User: The target is the SipL SPOCS domain-containing protein.

Target sequence: MSNPIMLSNTIRMSDNKIKAKDLVLTGKVFFESEDFVLRGVKINFRYDGGKKTDIIDSISYSCVDPLTFNSVTFKVNTTKPVIEQDTIDKATEAIHLNIPIDEAIIKIYKLEFGMVFLSITVPFVKLSEN

Starting nanobody sequence: QVQLVESGGGLVRPGGSLRLSCAASGSTFSSLTMGWYRQAPGKQRELVARIAPRGSTNYADSVKGRFTISRDNAKNAVYLQMNSLKPEDTAVYYCNAIDFGPYIADYWGQGTQVTVSS

Predicted starting complex, target first:
């Protein structure tokens, strides 16, 4: 059973442009794969007054879609990564993540020079077994 | 190193079918992204179909609904089922493998000729 891709919200347009921040899309709109190659992991710390704190805000996983070769980053609002960057750096084979793409929240956060920039948040990621 | 050998090409009439096979050796096949590309004389090589390690696929618009890529990890093989063939499908078809390990590696077969002609 497929969900509707997007409920159309007619948003007030300035100069014939739709405000990107007012659109929320599901992951199936942009991805046909649930398996991604992990290239990196980053801990995102909260900043207060421009100063980095030791409070962990989220974890970002830099991935490549092995079907399209596109780079994509998934953010998870957790405090502990499923794998450390050091382990990724020492790997001799590709490391795969299973991404619950049906649960992804994708927001368009800016439009620039005909390009769409996406923020992709998922509730979790899982290391894929062989 | 990965070695790729294509087979199954030939001459077929318009509307006919062919099944291409690609045998892979030398690396862990189940971790590779496999693909078929084609090149007609005087044209650049173009993507026909890809299949990811976990089985998701994509296709060039010109072949959607007519061609099906599949893989058999137990046999280290990838296939391209080509139905409803048109003269425009005439080309050399190449098997491709991508290893997304620490260093991305790209492997090609020698190609197999497909000719669709009356």

Reply: All structures and binding effects discussed here are predictions, not measurements.

User: Numbering sequentially along each chain, what does G101->L in the binder's CDR3 do?

Reply: Predicted binding is stronger. Glycine offers only a backbone hydrogen bond to target R39. Leucine gives that up but lies against target T92 and E93, taking over from binder P102. Elsewhere, binder T33 reaches target F69, binder R54 reaches target H96, and binder A52 replaces P53 against target P66. The gain may come from both the added side chain and this resettling. L101 is carried forward.

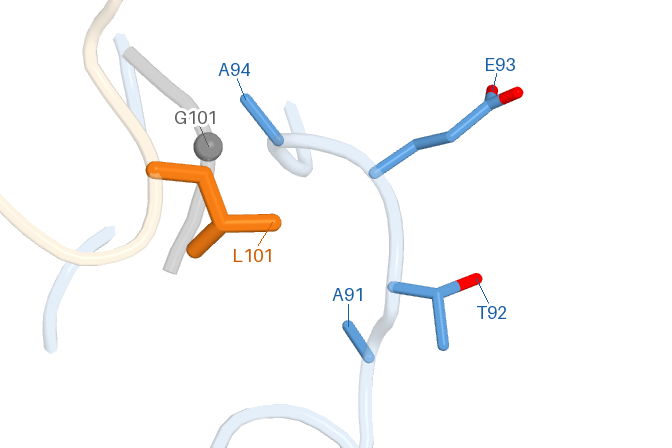
G101->L beside target A91, T92, E93 and A94, with the old side chain in gray, the new one in orange and target residues in blue. Here and below, any dashes link polar atoms that lie close in one sampled model; only those that persist from model to model count as bonds in the text.

User: What about F100->L, next door?

Reply: This design is expected to be a weaker binder. The phenylalanine ring spans a hydrophobic patch made of target V37, V64, P66 and F69. Leucine keeps P66, F69 and the backbone hydrogen bond to target R39 but misses both valines, and binder L101 slips off target T92. Leucine is suitably nonpolar, yet seems too small to cover the patch. F100 stays.

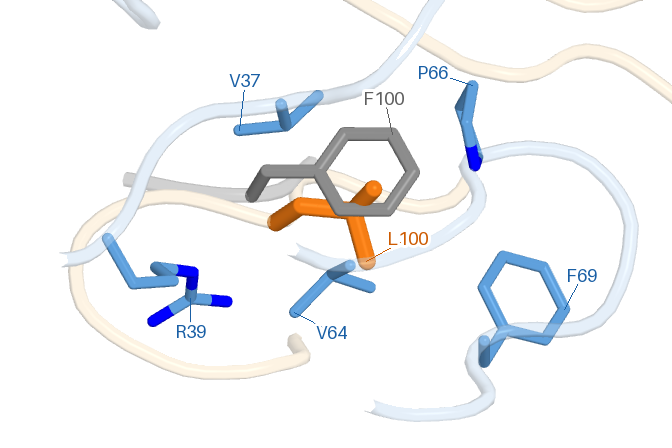
F100->L among target V37, R39, V64, P66 and F69.

User: How does I98->V + L101->Q fare, both in CDR3?

Reply: It is expected to be a stronger binder. Valine is smaller than isoleucine but still rests on target F69. Glutamine keeps leucine's contact with target E93, trades T92 for A94, and forms a hydrogen bond to the backbone of A91. An amide plausibly suits a loop with accessible backbone, but the swaps arrive together, so this design cannot credit either alone. Both join the best design so far.

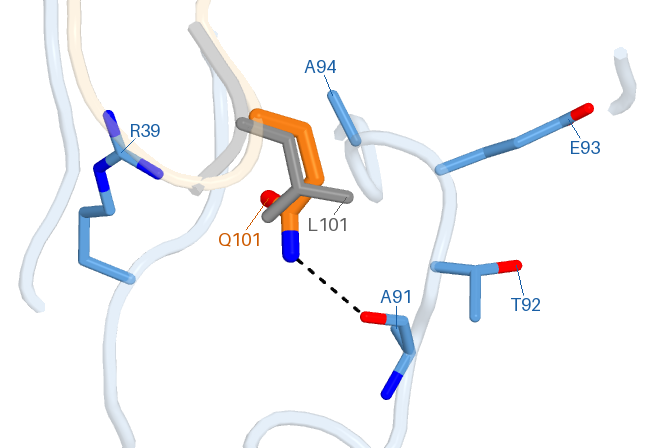
L101->Q with target R39 and A91 through A94.

User: And T28->N in CDR1?

Reply: Predicted binding is about the same. Threonine and asparagine each only graze target E93, so exchanging these small polar residues at the rim probably alters little. T28 is retained.

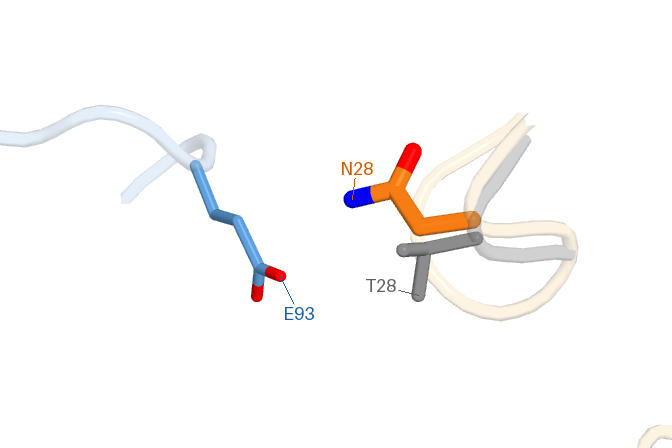
T28->N near target E93.

User: What happens with R50->Q + T57->S in CDR2?

Reply: Predicted binding is far weaker, and the binder cannot be placed reliably on the target. Before the swaps, R50 hydrogen-bonds to the backbone of target L67 and lies along L67 and F69, whereas T57 only skims target E32 and L67. Losing arginine's reach is the likelier cause, though neither swap is tested alone. Both are dropped.

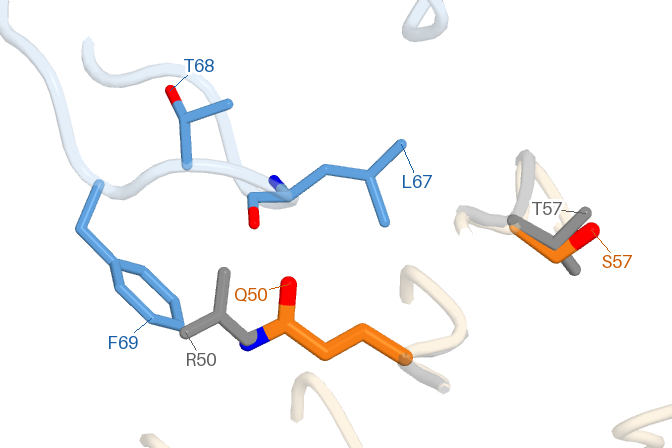
R50->Q + T57->S laid onto the earlier design's pose, with target L67, T68 and F69.

User: Back in CDR3, what does F100->D do?

Reply: The design is expected to be a much weaker binder. No dependable pose emerges, so aspartate's contacts are unknown. In the old arrangement, it would put a short, charged group where the ring covers target V37, V64, P66 and F69. Stripping water from a carboxylate to bury it against nonpolar residues is costly, which probably adds to the loss of the ring. F100 remains.

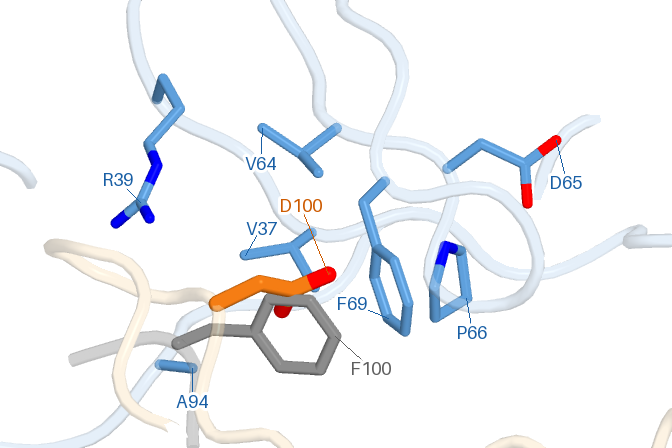
F100->D superimposed on the earlier design's pose, with target residues including V37, R39, V64, D65, P66 and F69.

User: How about I104->W, further along that loop?

Reply: Predicted binding is weaker. Isoleucine only brushes target R39 and V64, while tryptophan settles against V64 and F69. Binder T28, P53 and Q101 also gain contact with target E93, P66 and A91, respectively, and binder S56 loses target L67. These mostly added contacts do not explain the decline, although the bulky ring might strain the fit. I104 is kept.

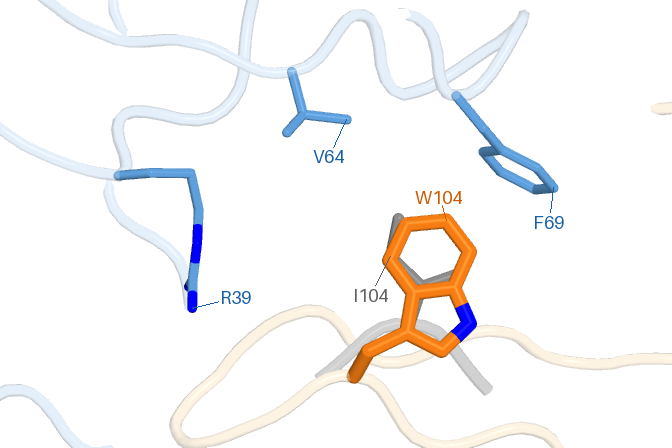
I104->W beside target R39, V64 and F69.

User: What does R54->K in CDR2 give?

Reply: It gives stronger predicted binding. Like arginine, lysine sits against target D35 and hydrogen-bonds to the backbone of E129. It also reaches target H96, which arginine no longer does in the best design so far, while binder S56 eases away from target L67. Lysine preserves the positive charge beside acidic residues, and its slimmer tip may fit this spot better. K54 is carried forward.

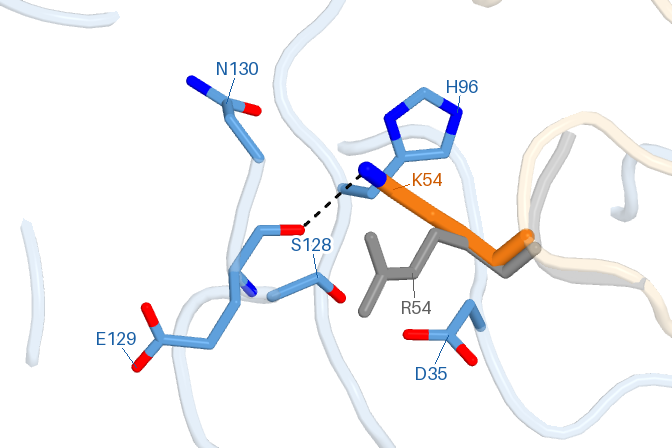
R54->K with target D35, H96, S128, E129 and N130.

User: And T33->F + K54->L, in CDR1 and CDR2?

Reply: This design is expected to be a far weaker binder, and its position on the target is uncertain. T33 had hydrogen-bonded to the backbone of target P66 and touched F69; phenylalanine is much larger and has no hydroxyl. Leucine at 54 removes the positive charge near target D35 and has no side-chain donor for the E129 backbone. Either swap or both could be responsible, and neither is kept.

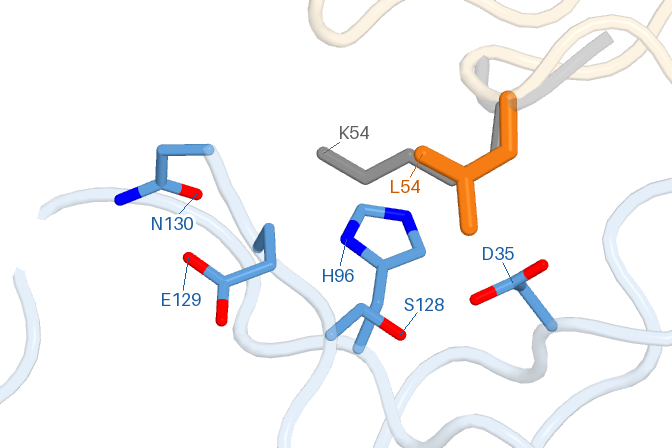
K54->L laid onto the earlier design's pose, with target D35, H96, S128, E129 and N130.

User: What is the effect of P102->Y in CDR3?

Reply: Binding is predicted to be weaker. Both residues make only glancing contact with target R39, but the neighbors shift. Binder Q101 moves its hydrogen bond from the backbone of target A91 to that of T92 and loses A94, while binder I104 gains target F69. Proline restricts the backbone, so it may help by holding the loop in shape. P102 stays.

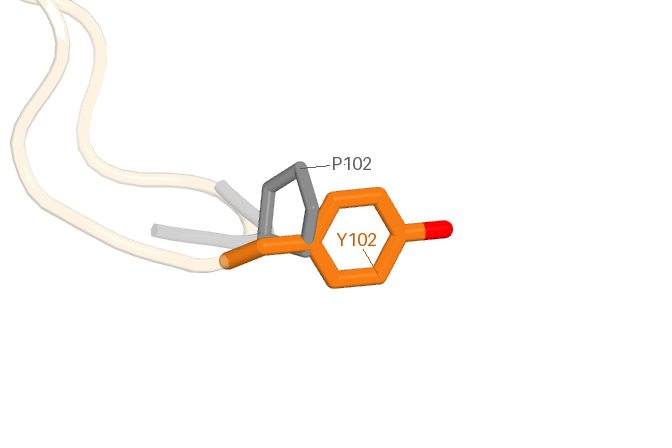
P102->Y, with no target residue close enough to be drawn.

User: How does I104->L in CDR3 compare?

Reply: Predicted binding is essentially unchanged. Isoleucine sits at the fringe of target R39, V64 and F69, and leucine makes fuller contact with F69 to no clear benefit. Together with the tryptophan result, this suggests that a medium aliphatic side chain is enough here. The best design so far keeps I104.

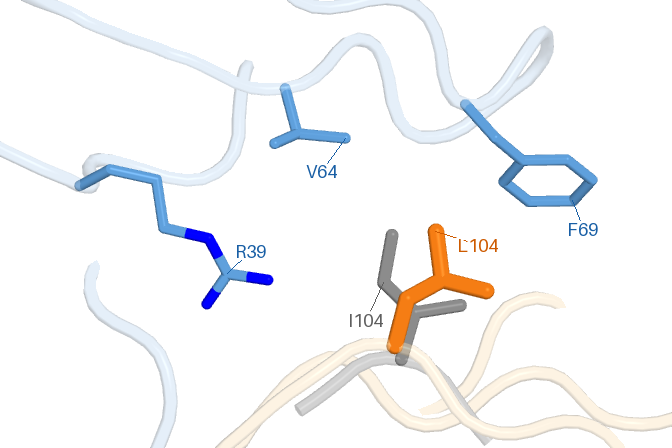
I104->L near target R39, V64 and F69.

User: What about Q101->L, putting leucine back?

Reply: The design is expected to bind about equally well. Glutamine at this stage touches target T92, E93 and A94 and hydrogen-bonds to the A91 backbone; leucine retains only T92 and E93. That hydrogen bond thus seems to bring little net benefit, perhaps because it replaces bonds to water. This hints that I98->V contributed to the earlier joint gain, though position 54 has changed since. Q101 is retained.

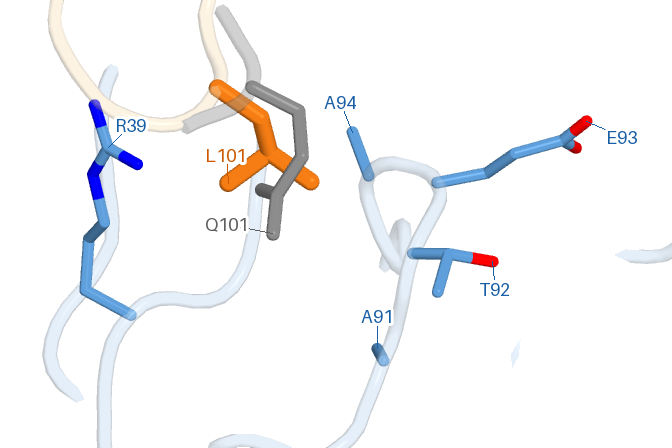
Q101->L with target R39 and A91 through A94.

User: And P102->E, beside it?

Reply: Predicted binding is weaker. Glutamate could in principle pair with target R39, but like proline it hardly reaches it. Binder Q101 gains a backbone hydrogen bond to R39 while losing its bond to target A91 and its contacts with E93 and A94. Two quite different replacements for proline both disturb this neighbor, which supports a role in shaping the loop. The swap is dropped.

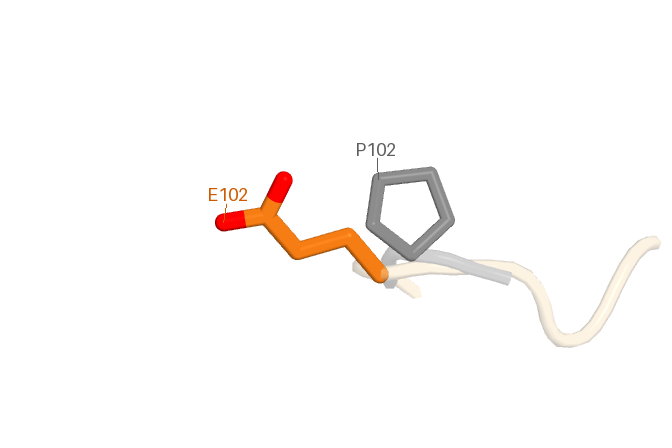
P102->E, with no target residue near enough to show.

User: What does S56->T in CDR2 do?

Reply: It is expected to make a weaker binder. Serine lies at the edge of target E32, S33, E34 and L67, while threonine, with its extra methyl group, rests against L67. The contacts do not account for the loss. S56 stays.

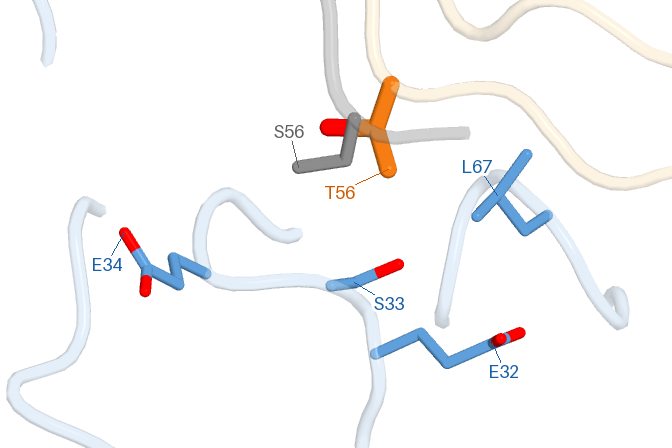
S56->T beside target E32, S33, E34 and L67.

User: How does A52->L fare, in the same loop?

Reply: Predicted binding is much weaker, with no trustworthy placement of the binder. Alanine's methyl group already sits against target P66 and L67. There is probably no room for leucine, which could push away the target loop that binder T33 and R50 also hold. A52 is kept.

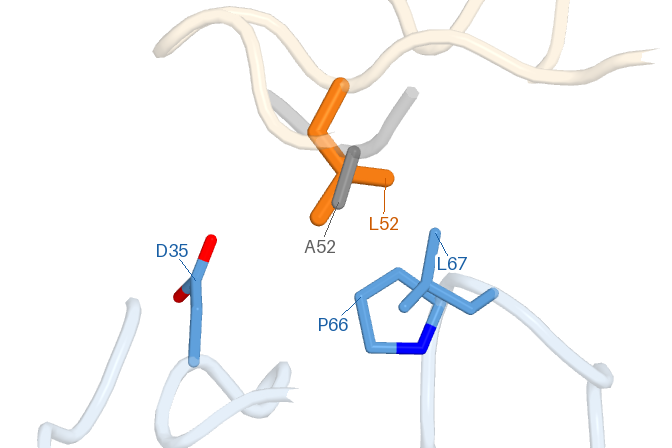
A52->L overlaid on the earlier design's pose, with target D35, P66 and L67.

User: What happens with F100->N in CDR3?

Reply: This design is expected to be a far weaker binder. Asparagine preserves the backbone hydrogen bond to target R39 but loses the ring's contacts with V37, V64, P66 and F69. Binder Q101 also loses its bond to target A91, and new contacts from binder S56 to target S33 and binder I104 to target F69 do not compensate. Since asparagine is neutral, charge is not needed to explain a large loss here. Hydrophobic coverage appears to be what matters, consistent with leucine's milder decline. F100 remains.

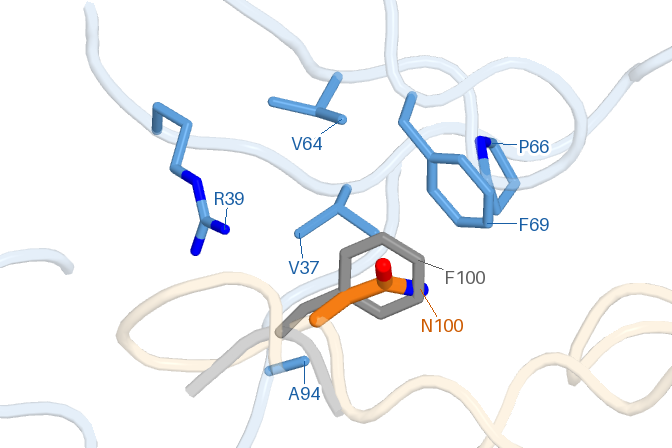
F100->N among target V37, R39, V64, P66, F69 and A94.

User: Which design is best overall?

Reply: Relative to the start, it carries R54->K + I98->V + G101->Q. It is expected to be a far stronger binder than the starting nanobody, with moderate confidence in the modelled interface.

Final sequence: QVQLVESGGGLVRPGGSLRLSCAASGSTFSSLTMGWYRQAPGKQRELVARIAPKGSTNYADSVKGRFTISRDNAKNAVYLQMNSLKPEDTAVYYCNAVDFQPYIADYWGQGTQVTVSS

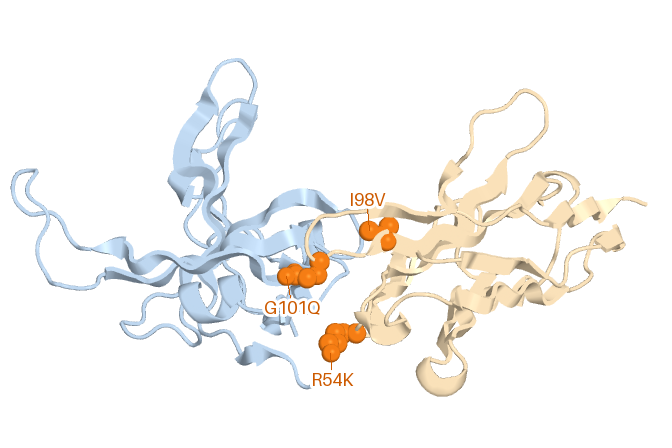
The whole final complex, with the target in pale blue, the binder in pale orange and the side chains that differ from the start as orange spheres.

User: What does this target want from a binder?

Reply: The predictions favor a large hydrophobic side chain at binder position 100 to cover target V37, V64, P66 and F69, with phenylalanine the best of those tried. Around the target's P66 to F69 stretch, they favor a tiny residue at binder 52 and keeping the hydrogen bonds that binder T33 and R50 make to the target backbone, although the evidence for those two comes from paired swaps. Valine at binder 98 suffices to reach F69.

Toward the edges, they favor lysine over arginine at binder 54, beside target D35, H96 and E129. At binder 101 they prefer a side chain that reaches the target loop around T92 and E93, with leucine and glutamine serving about equally. Proline at 102, serine at 56 and isoleucine or leucine at 104 round out the favored binder.

The predictions argue against small polar or charged residues at 100, extra bulk at 52 or 56, tryptophan at 104, and replacing the proline at 102. They reward covering the hydrophobic patch, while extra contact around its rim does not by itself strengthen predicted binding.